# Fitting a nanobody to a charged helical surface

How does a binder grip a surface that water already suits so well? The site on this target, a coil-containing protein from Clostridia, is mostly helical, with charged side chains surrounding a few nonpolar ones. Any polar group that a binder buries gives up water and needs something in return.

The target sequence: MSRNEIEQKIRDLKTRLSCQESDIGDWKVAKCMEYSTLGLEAPYDFQELHEKRQAVRNEIDALEAELKIAPISEEEIA

The starting binder, a nanobody of 113 residues: QVQLQESGGGLVQPGGSLRLSCAASGTVSSFDSMGWYRQAPGKERELVASIYSVGRTDYAESVEGRFTISRDNVKNTLYLQMNSLKPEDTAMYYCRDIIEGSWGQGTQVTVSS

Predicted starting complex, target first:
């Protein structure tokens, strides 16, 4: 993957964590926290939600690590 | 939606090797994290190995140095090479598209002593 492709994938994955339309978005976490605070049963499988979001975070970490070792062209610096 | 089919399980002696395969079909151009899990009788399912889009891999401590996860993006196939097998590796092995949550049907690995 090129640097630009890696950067785009990172943006897309971050959006998947934050987007209101995402099936694993921040909105689900917020709802689970609200229910937990009220002593109610979780509206979603919170363990599974965590695992999916952690896989996304791990993917982002791997892509960010790749950017740190990828050569930076003079065009990208300019 | 991705569909996953495991194969390559079987009966093997301690110290032996097996190579598991997981064929992916459907939405196979996904860049989501893939993983191998296992479940021994009476135990919870555990993550054994995972692979990410740039080839980063992670392993459970119990299999580090013995198991190798890999992926062939042309064939859309996930592999688990298992070397130096031990009786404690006996379990049903599952592949998973971790982000989408899809599971395969599983393949039995039995390491007899």
């Amino acid at each position: 993957m090129s640097r630009n492709e890696i950067e785009q994938k990172i943006r897309d994955l971050k959006t998947r964590l934050s987007c209101q339309e995402s099936d694993i978005g921040d909105w689900k976490v917020a709802k689970c926290m609200e229910y937990s605070t009220l002593g109610l049963e979780a509206p979603y499988d919170f363990q599974e939600l965590h695992e999916k979001r952690q896989a996304v975070r791990n993917e982002i970490d791997a892509l960010e690590a790749e950017l740190k070792i990828a050569p930076i062209s003079e065009e990208e610096i300019a | 939606q991705v569909q996953l089919q495991e194969s390559g399980g079987g009966l093997v002696q301690p110290g032996g090797s097996l190579r598991l395969s997981c064929a992916a079909s459907g939405t196979v151009s996904s860049f989501d994290s893939m993983g191998w899990y296992r479940q021994a009788p009476g135990k919870e399912r555990e993550l054994v190995a995972s692979i990410y889009s740039v080839g980063r891999t992670d392993y459970a401590e119990s299999v580090e140095g013995r198991f190798t996860i890999s992926r062939d993006n042309v064939k859309n196939t996930l592999y688990l090479q298992m070397n130096s097998l031990k009786p404690e590796d006996t379990a049903m092995y599952y592949c998973r598209d971790i982000i989408e949550g899809s599971w395969g049907q599983g393949t039995q690995v039995t390491v007899s002593s």

Numbering runs sequentially along each chain, not by an antibody scheme. All structures and outcomes here are computed predictions, plausible but unverified by measurement. Each mutant carries one substitution in the template, the best design up to that point.

## Ser33 to Ala

Does changing the binder's Ser33 to Ala hurt or help binding? It is predicted to help. In CDR1, serine donates a hydrogen bond to the target's Glu59, whereas alanine only grazes Glu59 and Ala55. Perhaps that bond does not repay the cost of taking the hydroxyl out of water. Ala33 joins the template.

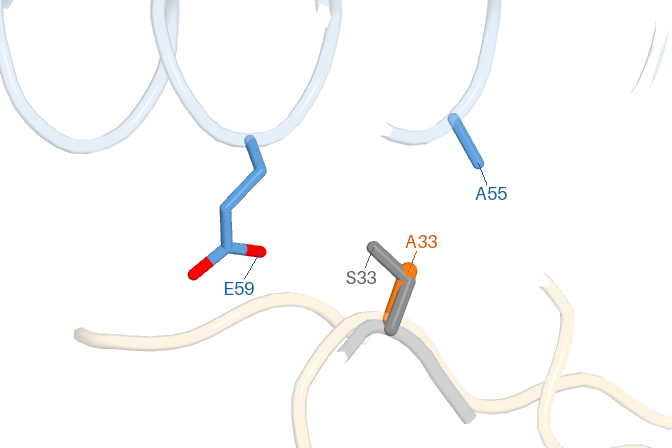
Ser33 to Ala beside the target's Ala55 and Glu59, with the old side chain gray, the new one orange and target residues blue. In every panel, a dashed line is a polar contact in that particular model; the text follows the consensus of the predictions, so the two can differ.

## Gly101 to Arg

Would the Gly101 to Arg mutant bind more weakly than the template, or more strongly? Much more weakly, the model suggests. This CDR3 glycine brushes the target's Lys52, and with arginine the binder has no reliable placement. Bulk, charge repulsion or lost backbone freedom could each be responsible. Glycine stays.

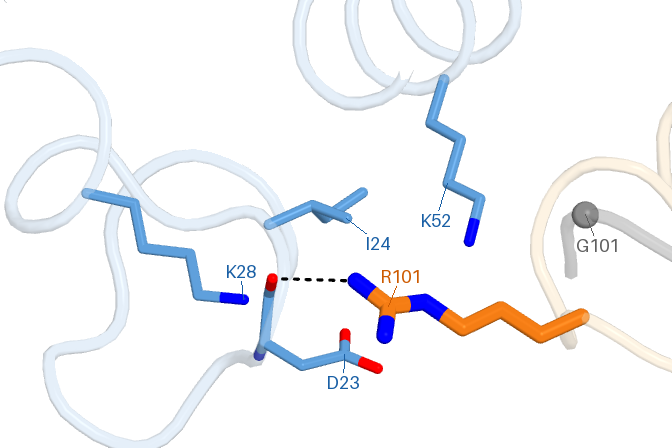
Gly101 to Arg, with the target's Asp23, Ile24, Lys28 and Lys52.

## Ser30 to Gly

Is Ser30 to Gly affinity-enhancing, affinity-reducing or neutral? About neutral, by prediction. Neither residue makes a lasting contact with the target from this CDR1 position, so there is apparently little to gain or lose. The template keeps serine.

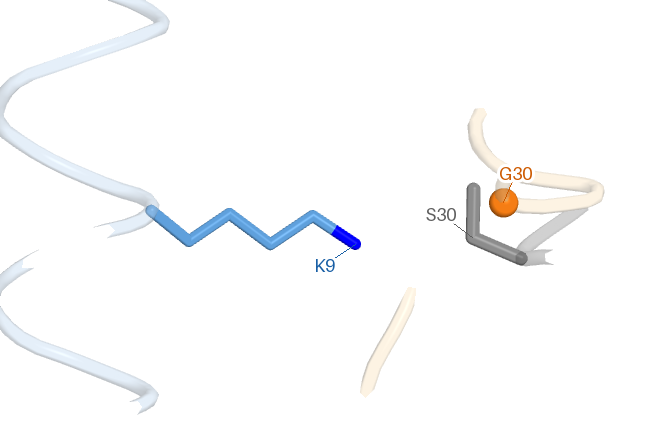
Ser30 to Gly, with the target's Lys9.

## Arg56 to Asn

True or false: with Arg56 changed to Asn, the binder no longer binds as well? True, it is expected to bind less well. From CDR2, arginine lies against the target's Asn58 and Ala62 and hydrogen-bonds to the Asn58 backbone. Asparagine, probably too short for that job, only skims Ala62. Arginine remains.

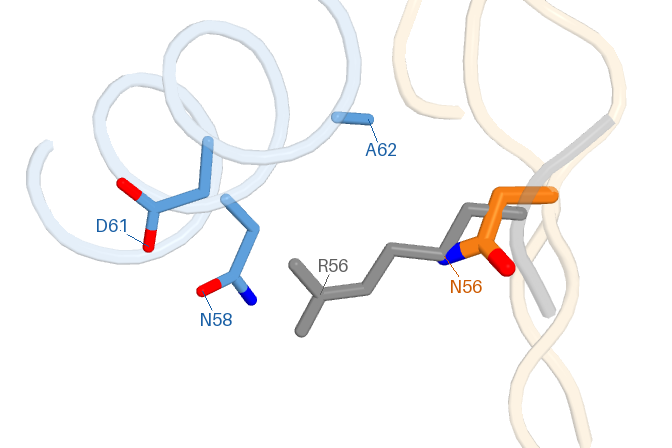
Arg56 to Asn, with the target's Asn58, Asp61 and Ala62.

## Asp58 to Arg

What does the binder's Asp58 to Arg do for binding? In the model, it hurts. This CDR2 aspartate hardly meets the target's Asn58, while arginine rests against it, and the binder's Ser53 gains contacts with the target's Lys9 and Leu63. However, binder Val54 leaves target Ala62, and binder Arg56 loses its backbone hydrogen bond. Those losses seem to outweigh the gains, and aspartate is kept.

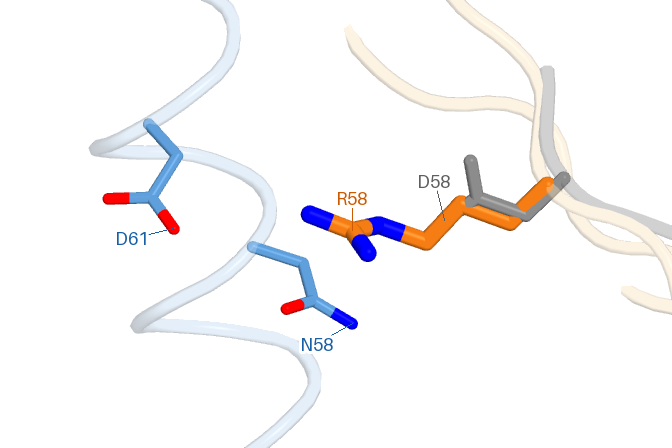
The binder's Asp58 to Arg, with the target's Asn58 and Asp61.

## Val54 to Phe

Should we expect weaker or stronger binding from Val54 to Phe? Stronger, most likely. In CDR2, valine contacts the target's Ala62 and Glu66, while phenylalanine reaches Ile6 and Leu63 as well as Glu66. The binder's Arg56 also gains a salt bridge to the target's Asp61. Covering those nonpolar side chains with a nonpolar ring plausibly drives the gain. Phe54 enters the template.

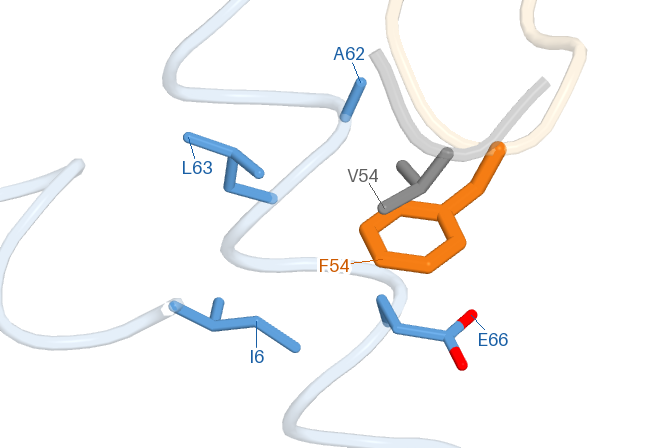
Val54 to Phe, with the target's Ile6, Ala62, Leu63 and Glu66.

## Ser53 to Tyr

How would you classify Ser53 to Tyr? As affinity-reducing, according to the prediction. This CDR2 serine hydrogen-bonds to the target's Glu59 through both backbone and hydroxyl. Tyrosine keeps the backbone bond and leans on Glu59 and Leu63, and the binder's Ala33 gains packing and a backbone bond with Glu59. Still, these seem a poor exchange for the small, well-placed hydroxyl. Serine stays.

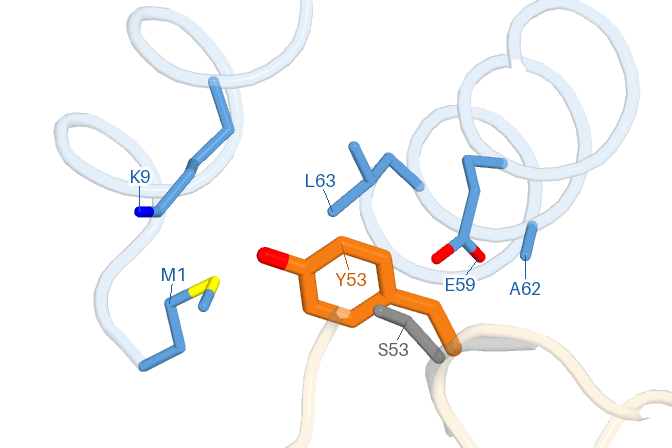
Ser53 to Tyr, with the target's Met1, Lys9, Glu59, Ala62 and Leu63.

## Tyr52 to Leu

Is it true that Tyr52 to Leu leaves the binder weaker than the template? True, and the predicted loss is large. The CDR2 tyrosine spreads across the target's Ala55, Asn58 and Glu59 and hydrogen-bonds to Asn58. Leucine retains only the packing against Asn58, and the salt bridge from binder Arg56 to target Asp61 disappears. A nonpolar side chain alone appears insufficient, so tyrosine is retained.

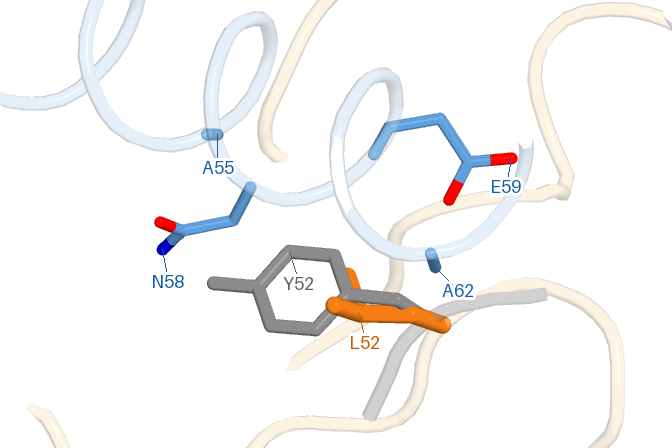
Tyr52 to Leu, with the target's Ala55, Asn58, Glu59 and Ala62.

## Ala33 to Asn

Does Ala33 to Asn help or hurt? It hurts badly in the model. Alanine just brushes the target's Ala55, while asparagine presses on Glu59 without a hydrogen bond. Since alanine also outperforms serine, this spot probably prefers something small and nonpolar. Alanine stays.

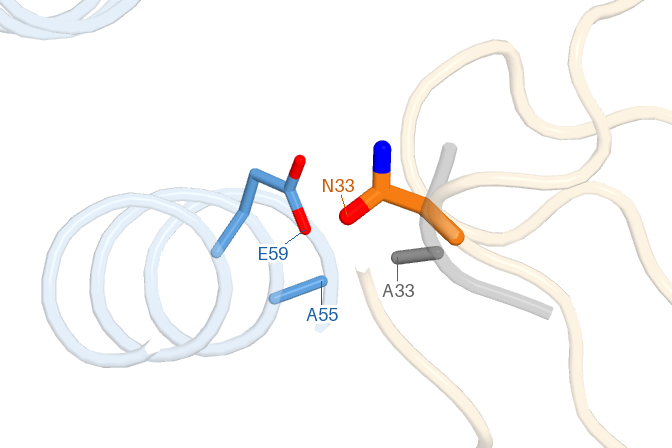
Ala33 to Asn, with the target's Ala55 and Glu59.

## Arg96 to His

Would Arg96 to His weaken binding or strengthen it? Weaken it, most likely. This CDR3 arginine forms salt bridges with the target's Glu48 and Glu51, despite the like charge of Lys52 nearby. Histidine, shorter and mostly neutral, holds no lasting contact. A new backbone hydrogen bond between binder Ile99 and target Arg16 apparently cannot compensate. The template keeps arginine.

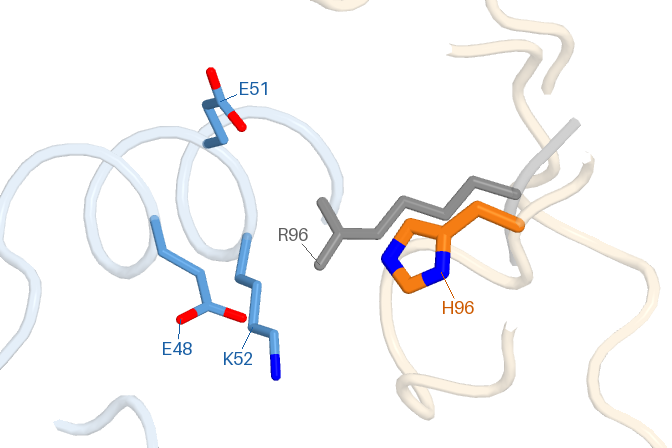
Arg96 to His, with the target's Glu48, Glu51 and Lys52.

## Phe31 to Trp

Does Phe31 to Trp enhance affinity, reduce it or leave it alone? The computed affinity is about the same. Neither ring steadily engages the target from this CDR1 position, so the extra bulk seems to buy nothing. Phenylalanine is kept.

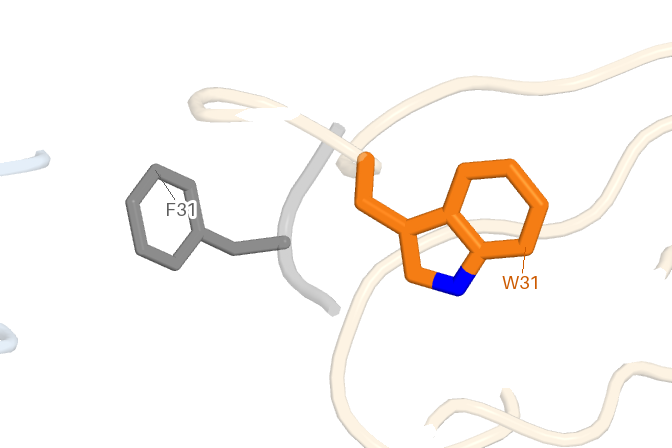
Phe31 to Trp, with the old binder laid onto the new pose and no target residue close enough to draw.

## Phe31 to Leu

True or false: after Phe31 to Leu, the binder falls short of the template? False, it is predicted to bind better. Leucine has no steady contact with the target, just as phenylalanine has none, so the contacts do not explain the gain. Leu31 is carried forward.

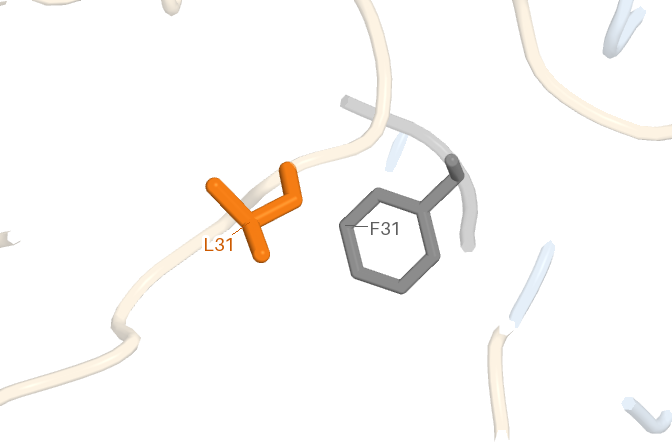
Phe31 to Leu, with the old binder laid onto the new pose and no target residue near enough to show.

## Tyr52 to Asn

Is binding helped or hurt by Tyr52 to Asn? Hurt, and severely, in the prediction. Tyrosine covers the target's Ala55, Asn58 and Glu59 and bonds to Asn58, but with asparagine the model finds no dependable pose. Taken with the leucine mutant, this suggests the position needs a broad ring and a polar tip together. Tyrosine remains.

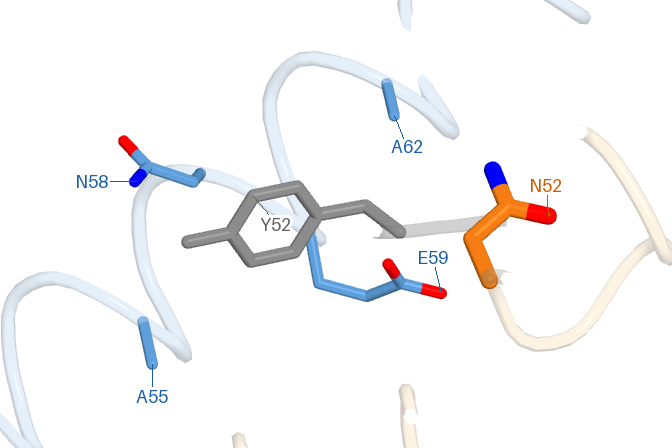
Tyr52 to Asn, with the target's Ala55, Asn58, Glu59 and Ala62.

## Phe54 to His

Would the Phe54 to His mutant be weaker or stronger? Far weaker, most likely. In the current template, phenylalanine contacts the target's Met1, Ile6, Leu63 and Glu66. Histidine keeps only Glu66, though the binder's Ser53 now meets Leu63. The smaller, polar ring presumably suits this nonpolar patch poorly. Phenylalanine stays.

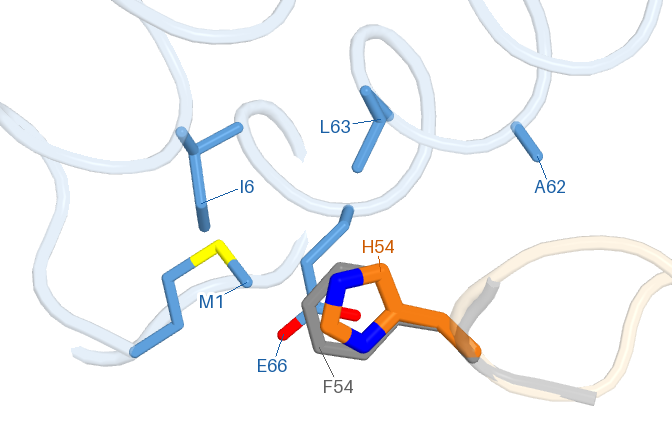
Phe54 to His, with the target's Met1, Ile6, Ala62, Leu63 and Glu66.

## Ser53 to Arg

In which category does Ser53 to Arg belong? Strongly affinity-reducing, as modelled. Arginine keeps the backbone bond to the target's Glu59, trades serine's hydroxyl bond for a salt bridge, and lies against Met1 and Glu59. It also brings positive charge close to the target's Lys9. As with tyrosine, a large side chain seems unwelcome, and repulsion may add to the cost. Serine is retained.

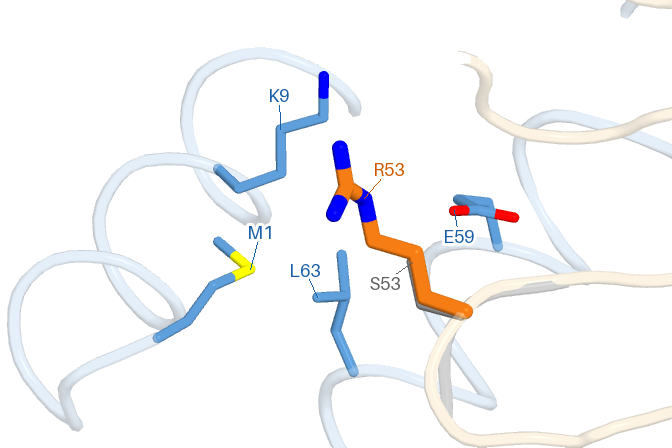
Ser53 to Arg, with the target's Met1, Lys9, Glu59 and Leu63.

## Phe54 to Trp

Is it true that Phe54 to Trp makes the binder weaker? True, it is predicted to bind far less well. Tryptophan touches the same target residues, Met1, Ile6, Leu63 and Glu66, and adds a hydrogen bond to Glu66. The contacts do not account for the loss, though the larger ring may fit awkwardly. The template keeps phenylalanine.

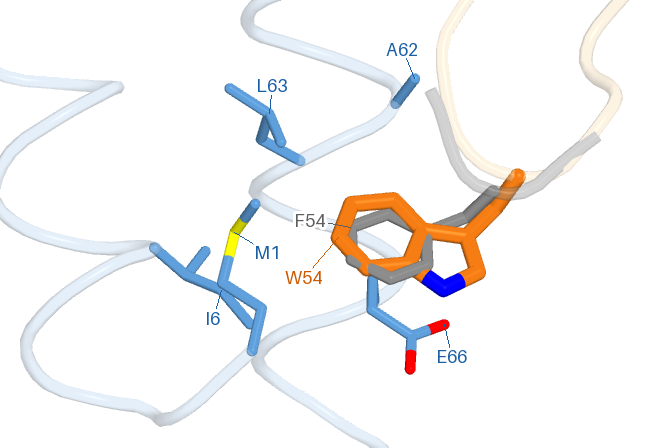
Phe54 to Trp, with the target's Met1, Ile6, Ala62, Leu63 and Glu66.

## What this target wants

The best design combines Ser33 to Ala, Val54 to Phe and Phe31 to Leu. It has a confidently modelled interface and is predicted to bind far better than the starting nanobody.

Its sequence: QVQLQESGGGLVQPGGSLRLSCAASGTVSSLDAMGWYRQAPGKERELVASIYSFGRTDYAESVEGRFTISRDNVKNTLYLQMNSLKPEDTAMYYCRDIIEGSWGQGTQVTVSS

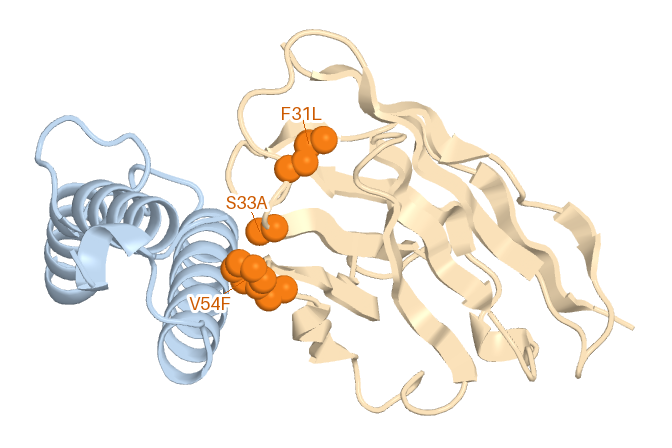
The final complex, with the target pale blue, the binder pale orange and side chains that differ from the start as orange spheres.

The predictions favor a CDR2 that carries much of the interface. Binder Tyr52 lays a hydrogen-bonding ring across target Ala55, Asn58 and Glu59, and the small Ser53 bonds twice to target Glu59. Binder Phe54 covers the patch formed by target Met1, Ile6 and Leu63, while the long Arg56 reaches target Asn58, Asp61 and Ala62.

In CDR3, they favor Arg96 paired with the target's Glu48 and Glu51. Other modelled contacts are untested by substitution: binder Ile98 and Ile99 on target Ala55, Ile99 on target Val56, and salt bridges from binder Glu100 to target Arg16 and binder Asp32 to target Lys9. In CDR1, alanine is preferred at 33 and, for unclear reasons, leucine at 31.

On the binder, the predictions argue against polar side chains at 33, bulk at 53, arginine at 58 or 101, shortening Tyr52, Arg56 or Arg96, and histidine or tryptophan at 54. They favor a side chain that fits its spot over one that merely adds contacts.